Engineer: This site on the GemA protein from Nostocaceae mixes greasy helical surfaces with charged side chains of both signs. How does a binder cover the first without stranding the second? Our candidate is an 84-residue minibinder.

Target sequence: MNTEEVAEKRRNLLARIHILKKDKEIDDATYRFLLQEYFQVDSAKDLSETDLEKFASALMTFRRVKSKVISGQNRLILILWGKLYEQGKTGSGSRQSLNRWIKRQTGVERMEWLDSSQKAKLIEALKAWVRRWKPDSN

Starting binder: EEEEDDFDDFDDEDFDDFDAFDNDFLAFLISVNPSDVSFILNLFDREERSALINIMARRMASHGASSRQRRIFRLFARAFFEER

Backbone model:
Amino acid sequence: MNTEEVAEKRRNLLARIHILKKDKEIDDATYRFLLQEYFQVDSAKDLSETDLEKFASALMTFRRVKSKVISGQNRLILILWGKLYEQGKTGSGSRQSLNRWIKRQTGVERMEWLDSSQKAKLIEALKAWVRRWKPDSN
Amino acid sequence: EEEEDDFDDFDDEDFDDFDAFDNDFLAFLISVNPSDVSFILNLFDREERSALINIMARRMASHGASSRQRRIFRLFARAFFEER
């Protein structure tokens, strides 16, 4: 509302963002990339109040990366499984249904327990399945 | 009860091949239509979306990114940052 209240709110948001950056262990290069690519600014000080709130809220959800959950092969399997469900080719896009399918294909109960060679084979099978029977317009 | 976080296992050994992961993942993402971005994001829960954006940003910040990759990043990031 008044100038002092706006300035104090901005100061509190900026302080919160810096605390979150440290707490989430976000390196300077990544932090700057987020500001430059999404917000088009070089510093958080140049963000509007609305964008400061968006940035702080997003940083609250940044977890220290659990690489095993989001490894490239694991992500690709998840994306392809969801795409098959979107195409109507599977009855469910859930992680549970994916794990059942994986168990049928490999004998392994969880995606996280597959080795890289097994994941590569599943990825190729899923890619082929996504593309094979739907040559139409999407 | 089978209650788990979909990212679970907290298993540190795995397929975190930083270079291979980024290339395969980014190559797939740039092959999608921009209209599919929201659909792809809906396959992940909020924490997984956050981790996805973090990994994309870290890879692009450290290894560079083409204009197309940056555009795809911004589409994913907009869907994430602008919606809760």
């Amino acid at each position: 509302m008044n100038t002092e209240e706006v300035a104090e709110k901005r100061r509190n948001l900026l302080a919160r963002i810096h605390i979150l950056k440290k707490d989430k262990e976000i390196d300077d290069a990544t932090y700057r990339f987020l500001l430059q690519e999404y917000f088009q600014v070089d510093s958080a000080k140049d963000l509007s109040e609305t964008d400061l709130e968006k940035f702080a809220s997003a940083l609250m959800t940044f977890r220290r990366v659990k690489s095993k959950v989001i490894s490239g092969q694991n992500r690709l399997i998840l994306i392809l499984w969801g795409k098959l469900y979107e195409q109507g080719k599977t009855g469910s896009g859930s992680r549970q249904s994916l794990n059942r399918w994986i168990k049928r294909q490999t004998g392994v109960e969880r995606m996280e327990w597959l080795d890289s060679s097994q994941k590569a084979k599943l990825i190729e099978a899923l890619k082929a399945w996504v593309r094979r029977w739907k040559p139409d317009s999407n | 009860e089978e209650e788990e976080d979909d990212f679970d296992d907290f298993d540190d050994e795995d397929f975190d091949d930083f270079d291979a992961f980024d290339n395969d993942f980014l190559a797939f993402l740039i092959s999608v239509n921009p209209s599919d971005v929201s659909f792809i994001l809906n396959l992940f829960d909020r924490e997984e979306r956050s981790a996805l954006i973090n990994i994309m940003a870290r890879r692009m910040a450290s290894h560079g990114a083409s204009s197309r990759q940056r555009r795809i990043f911004r589409l994913f990031a907009r869907a994430f940052f602008e919606e809760r």

Analyst: All structures and outcomes here are computed, and none is measured. Initially, the binder's Phe25 and Phe28 cover a patch around target Ile79. Its third and fourth helices reach target Phe33, Tyr38 and Phe62, with binder Arg70 and Arg74 pairing with target Glu37. Each step edits the best binder so far, the parent, and is compared with it.

Engineer: What do Phe15His and Phe25Lys do in the first helix?

Analyst: The calculation disfavors them, and finds no reliable pose. Phe15 has no stable contact, but Phe25 lies against target Arg75 and Ile79. Lysine would put a positive charge beside that arginine, a plausible cost, though the edits aren't separated.

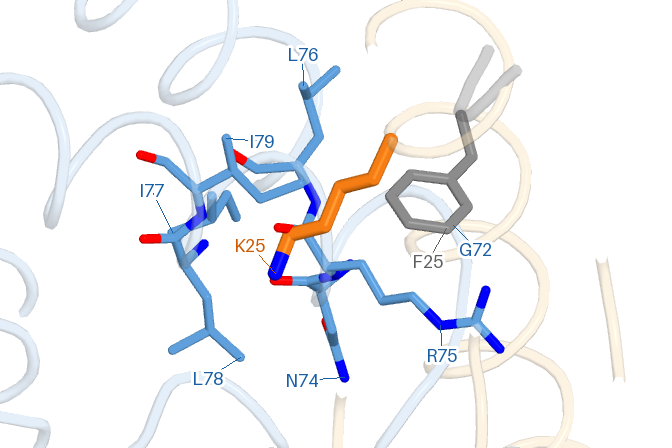
Phe25Lys laid onto the parent's pose near target Arg75 and Ile79, with the old side chain gray, the new one orange and target residues blue. Each close-up shows one of several predicted models, with close polar atoms joined by dashes; the text counts only contacts that most of the models share.

Engineer: What about Phe25Glu, with Ser50Asn and Leu52Ser in the third helix?

Analyst: They are strongly disfavored, with no dependable placement. Glutamate might complement target Arg75, but would cover Ile79 poorly. Also at stake are Ser50's hydrogen bond to the target's Thr61 backbone and Leu52's faint contact with Arg75.

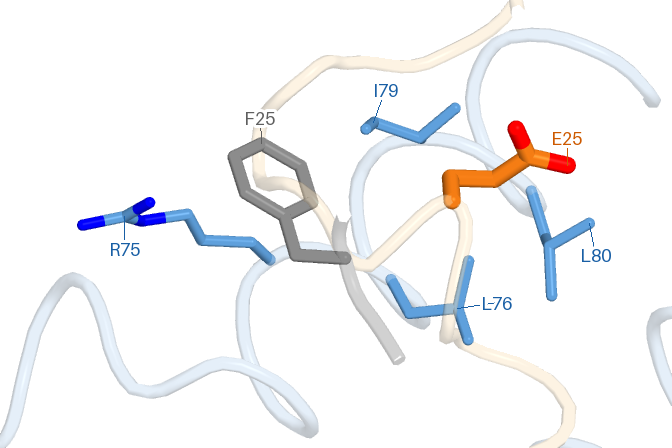
Phe25Glu superimposed on the parent's pose, by target Arg75, Leu76 and Ile79.

Engineer: And Asp9Gln, Phe10Tyr and Phe44Trp?

Analyst: The calculation is indifferent, so the parent stays. Neither Gln9 nor Tyr10 holds a contact. In the loop after the second helix, Trp44 meets target Leu78 and Ile79 as phenylalanine does. The pose shifts, but a larger ring appears tolerable here.

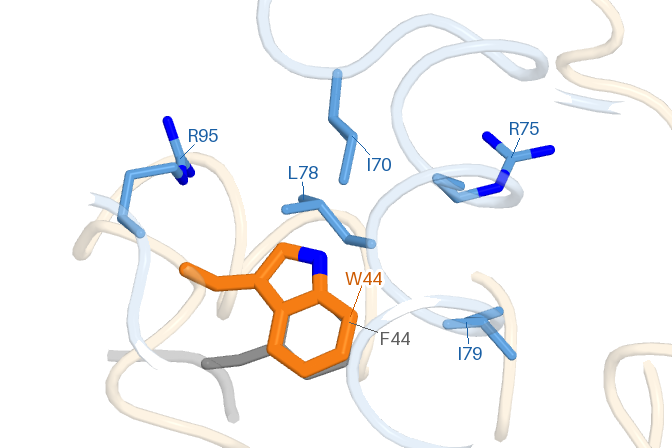
Phe44Trp beside target Leu78 and Ile79.

Engineer: How do Asp11Trp, Leu52Arg and Ile55Leu fare?

Analyst: They are heavily disfavored, and the binding geometry becomes uncertain. Asp11 has no lasting contact, while Leu52 and Ile55 only graze target Arg75. Arg52 could repel that arginine, but such sparse contacts don't explain the result.

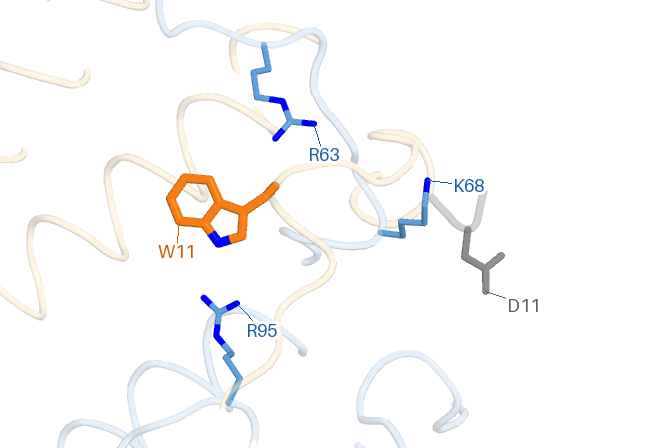
Asp11Trp overlaid on the parent's pose, with target Arg63, Lys68 and Arg95.

Engineer: Take Asp9Glu, Phe44Leu and Phe81Glu.

Analyst: The calculation disfavors these by a wide margin and cannot place the binder reliably. Asp9 is peripheral, but two contacting rings go: Phe44 from target Leu78 and Ile79, and the fourth helix's Phe81 from target Tyr38 and Ala58. Lost nonpolar cover may be responsible.

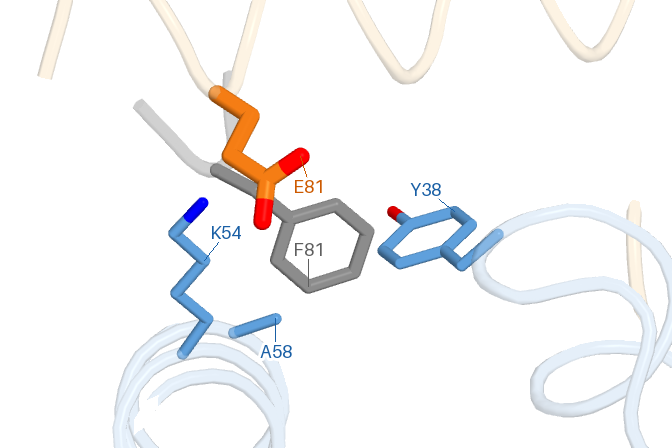
Phe81Glu with target Tyr38, Lys54 and Ala58.

Engineer: What follows from Phe21Ile and Ile40Val?

Analyst: They are neither favored nor disfavored, and aren't kept. As the pose shifts, binder position 21 trades target Ser71 and Gly72 for Gln73, and the shorter Val40 hardly reaches target Ile79. Neither original side chain seems essential.

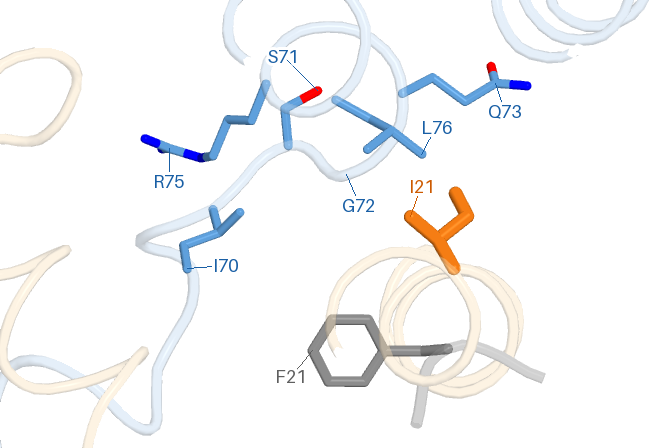
Phe21Ile near target Ser71, Gly72 and Gln73.

Engineer: Then Glu4Met and Phe81Arg?

Analyst: This pair is strongly favored and makes the new parent. Position 4 has no stable contact either way, and Arg81 merely brushes target Tyr38, so local contacts don't explain the gain. The binder resettles, with its Asp24 forming a salt bridge to target Lys127 and its Ser31 backbone hydrogen-bonding to target Lys83. That may help, but neither edit can be singled out.

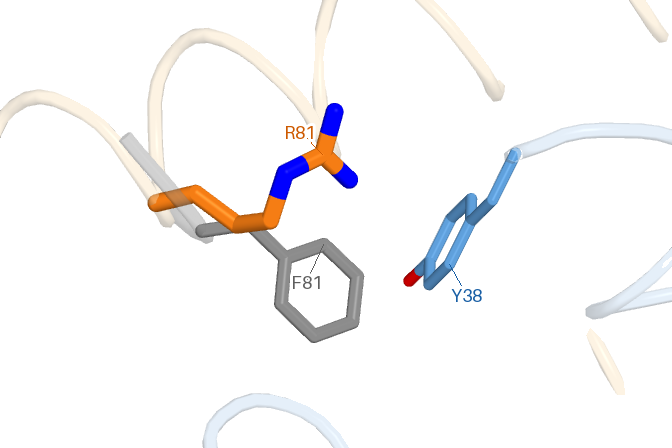
Phe81Arg by target Tyr38, with the old binder laid onto the new pose.

Engineer: What of Ser50Trp, Arg58Leu and Ala61Tyr, all in the third helix?

Analyst: They are sharply disfavored, leaving no credible pose. In the parent, Ser50 hydrogen-bonds to the target backbone at Thr61, and Arg58 at Lys24 and Glu25. Ala61 fits against target Ala29, Thr30 and Phe33. Lost bonds and crowding by two large rings are both possible causes.

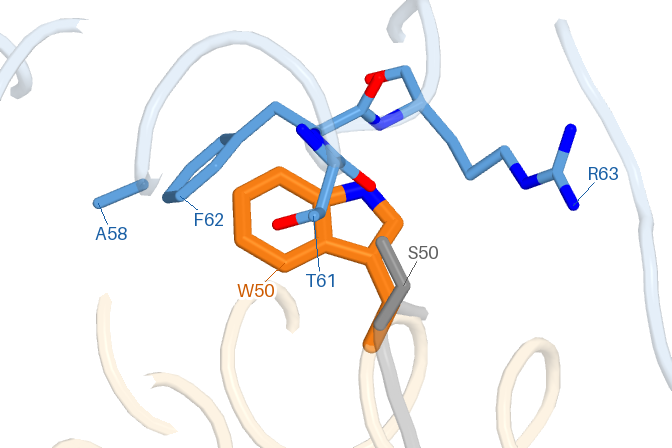
Ser50Trp placed on the parent's pose, near target Thr61 and Phe62.

Engineer: And Phe39Asp with Leu43Gln in the second helix?

Analyst: The calculation strongly disfavors them and settles on no clear arrangement. Phe39 rests against target Tyr85 and Gly93, and Leu43 against Ser94. Polar replacements are costlier to remove from water, which probably makes them poor substitutes here.

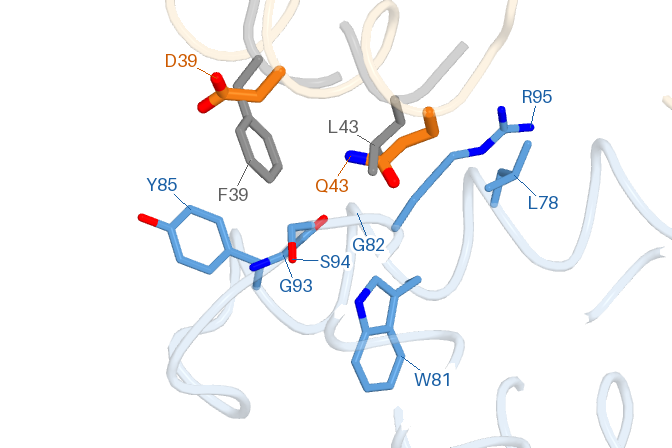
Phe39Asp and Leu43Gln overlaid on the parent's pose, by target Tyr85, Gly93 and Ser94.

Engineer: How about Phe18Ala, Arg70Tyr and Phe73Asp?

Analyst: These are greatly disfavored, with the pose unresolved. Phe18 gives up a ring that touches target Arg75. Tyr70 cannot keep arginine's salt bridge to target Glu37, and Asp73 would bring like charge toward that glutamate, replacing a ring that covers target Phe33, Leu34 and Tyr38. Any of these could contribute.

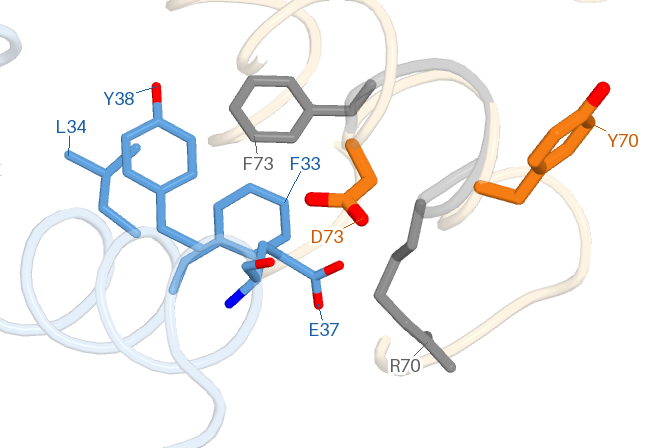
Arg70Tyr and Phe73Asp set on the parent's pose, facing target Phe33, Leu34, Glu37 and Tyr38.

Engineer: What happens with Phe7Gln, Phe21Ile and Arg81Phe?

Analyst: They are favored and carried forward. Position 7 stays without a stable contact, and Ile21 keeps phenylalanine's neighbors, target Gly72, Gln73 and Leu76. The restored Phe81 reaches target Tyr38, Phe39, Phe55 and Ala58, where arginine only skims Tyr38. That burial may help, although a favored step also removed this ring, so its value may depend on context.

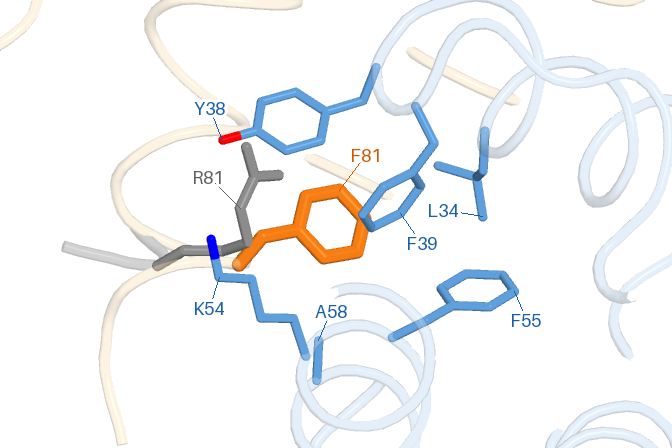
Arg81Phe among target Tyr38, Phe39, Phe55 and Ala58.

Engineer: Next are Arg46Leu, Ala51Glu and Asn54Gln in the third helix.

Analyst: The calculation favors them, and they join the parent. Where alanine has no stable contact, Glu51 pairs with target Arg75 and hydrogen-bonds to the Val69 backbone. Gln54 retains asparagine's bond to the target's Arg63 backbone, and Leu46 loses only a marginal touch on Thr61. The new charge pair is a likely contributor, though it isn't isolated.

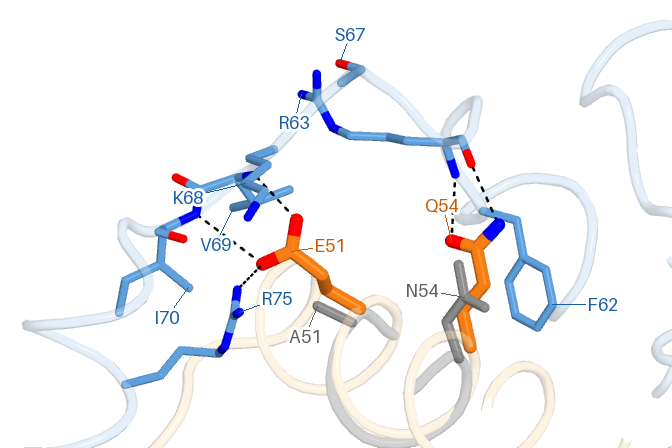
Ala51Glu and Asn54Gln with target Phe62, Arg63, Val69 and Arg75.

Engineer: What about Asn33His, Asp36Asn and Ala61Asp?

Analyst: These are favored and become part of the parent. Asp36 sits close to target Glu86, like charge against like, whereas Asn36 hydrogen-bonds to it. In the preceding loop, His33 preserves a backbone bond to Glu86. Asp61 gives up target Phe33 but gains a salt bridge to Arg32. Better charge matching at both places plausibly explains the gain.

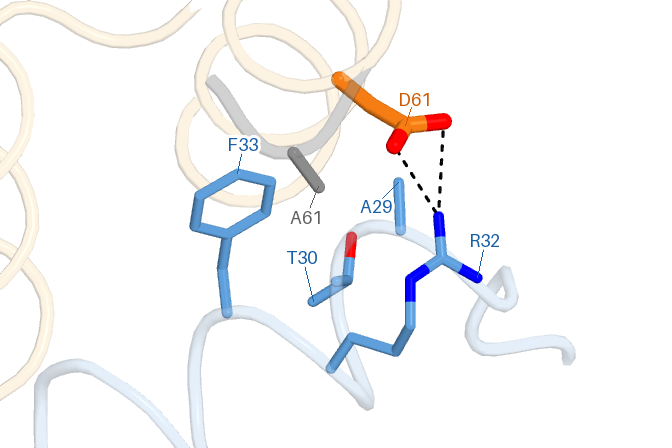
Ala61Asp by target Ala29, Arg32 and Phe33.

Engineer: And Glu51Tyr, Arg70Ile and Phe81Leu?

Analyst: The calculation disfavors the set. Tyr51 touches target Val65 and Val69, but the bridge to Arg75 goes, as does binder position 70's bridge to target Glu37. Leu81 keeps target Tyr38 and Ala58 while losing Leu34, Thr61 and Phe62. The pose shifts, and the new contacts apparently don't repay these losses.

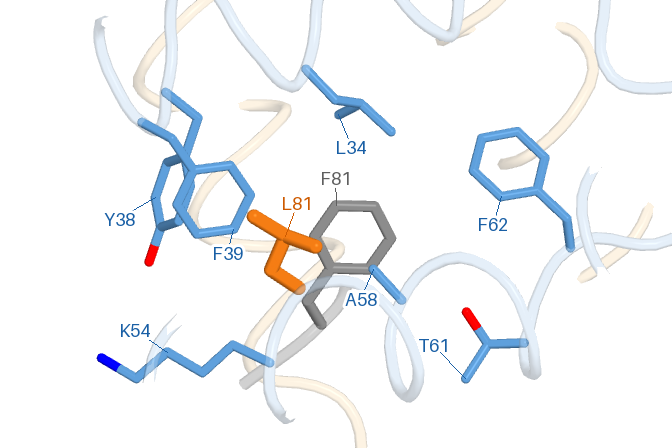
Phe81Leu among target Leu34, Tyr38, Ala58 and Phe62.

Engineer: How do Leu29Met, His33Arg and Arg58Glu compare?

Analyst: They are disfavored. Met29 makes fuller contact with target Ile79, and Arg33 adds a bond to the target's Glu86 backbone. But Glu58 turns a salt bridge with target Asp27 into an encounter between like charges, which may outweigh those additions.

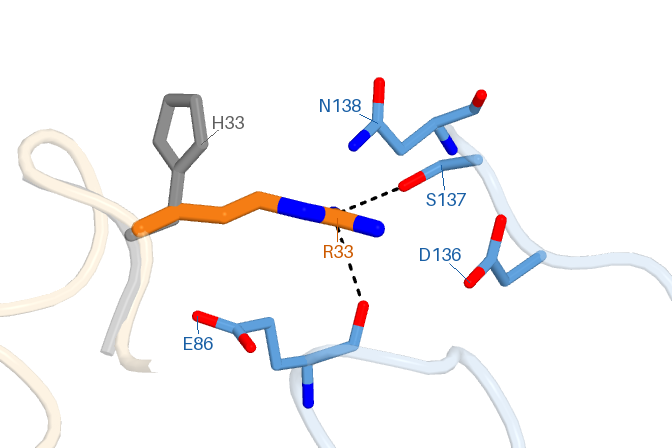
His33Arg beside target Glu86.

Engineer: What of Phe25Trp, with Glu82Lys and Glu83Gln in the tail?

Analyst: The calculation comes out against them. Trp25 hydrogen-bonds to the target's Ile70 backbone and reaches Leu78, but leaves Leu76, and the shifted pose costs binder Ile21 its former contacts. Lys82 loses glutamate's hydrogen bond to target Tyr38, while Gln83 just brushes Thr61. The larger ring may gain contacts at its neighbor's expense.

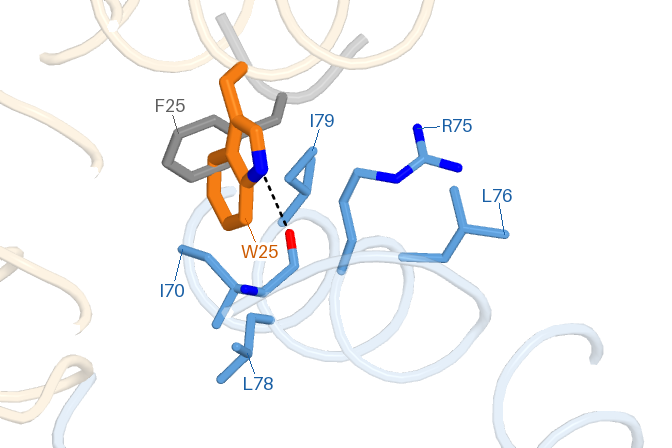
Phe25Trp with target Ile70, Arg75, Leu76, Leu78 and Ile79.

Engineer: Consider Glu47Met and Gln54Glu.

Analyst: They are strongly disfavored, and no trustworthy pose emerges. In this parent, Glu47 touches target Val65 in an otherwise basic loop, and Gln54 hydrogen-bonds to the target's Asp27 backbone. Glutamate cannot donate that bond and could repel Asp27, while methionine removes a charge suited to the loop. Either might be the cause.

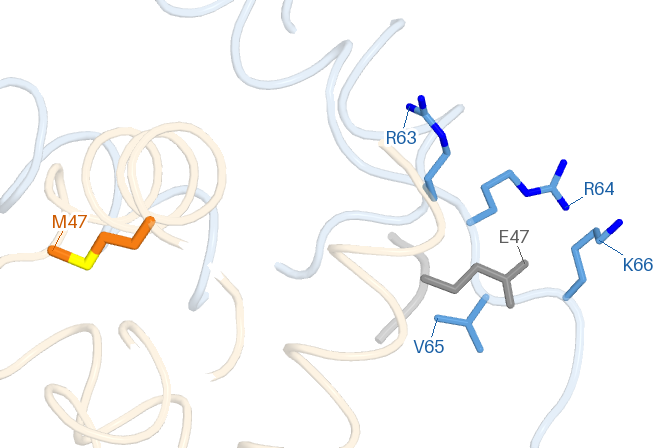
Glu47Met laid onto the parent's pose, along target Arg63, Arg64, Val65 and Lys66.

Engineer: And Phe25Met, Arg78Lys and Phe81Tyr?

Analyst: The calculation disfavors them. Met25 keeps target Arg75 and Ile79 but loses Leu76, and binder Phe28 leaves Leu76 and Ile79. Lys78 makes closer contact with target Tyr38, yet Tyr81 loses that residue along with Leu34 and Phe62. Poorer cover of both nonpolar patches is a reasonable inference.

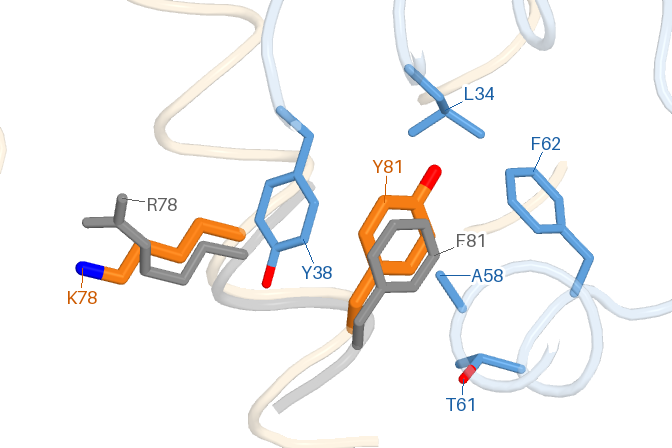
Arg78Lys and Phe81Tyr near target Leu34, Tyr38, Ala58 and Phe62.

Engineer: Which design comes out best overall?

Analyst: The parent formed in the Asn33His, Asp36Asn and Ala61Asp step. It also carries Glu4Met, Phe7Gln, Phe21Ile, Arg46Leu, Ala51Glu and Asn54Gln, with Phe81 restored. It is strongly favored over the start, and its interface is predicted with confidence.

Final binder: EEEMDDQDDFDDEDFDDFDAIDNDFLAFLISVHPSNVSFILNLFDLEERSELIQIMARRMDSHGASSRQRRIFRLFARAFFEER

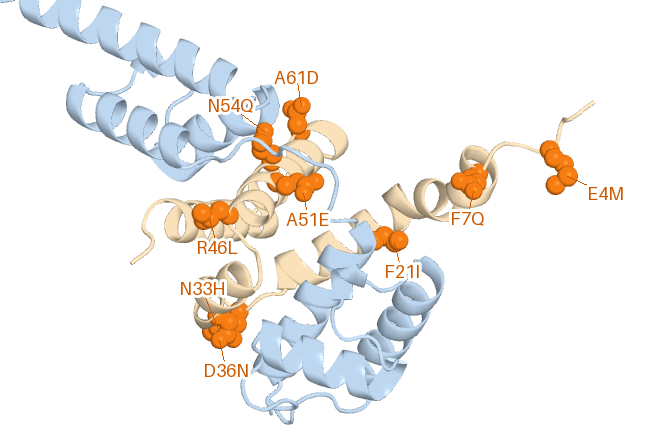
The final complex, with the target pale blue, the binder pale orange and side chains that differ from the start as orange spheres.

Engineer: So what does this target want from a binder?

Analyst: The predictions favor nonpolar cover bordered by matched charges, though grouped edits leave individual contributions uncertain. Binder Phe25 and Phe28 cover target Leu76 and Ile79, while Phe39, Leu43 and an aromatic at 44 extend the surface toward target Tyr85, Ser94 and Leu78. Binder Phe73 covers target Phe33 and Leu34, and in the final setting Phe81 suits the area around target Tyr38 and Phe62.

Around these, the favored design offers acids at 24, 51 and 61 to target Lys127, Arg75 and Arg32. It offers arginine at 58 to target Asp27, and at 70 and 74 to target Glu37. Neutral amides at 36 and 54 hydrogen-bond to target Glu86 and the Asp27 backbone.

The predictions argue against acids facing the target's acids, polar replacements at 25, 39, 43 or 73, and bulky rings at 50 and 61. Even tryptophan or methionine at 25 appears only in disfavored designs, so added contacts are best weighed against those they displace.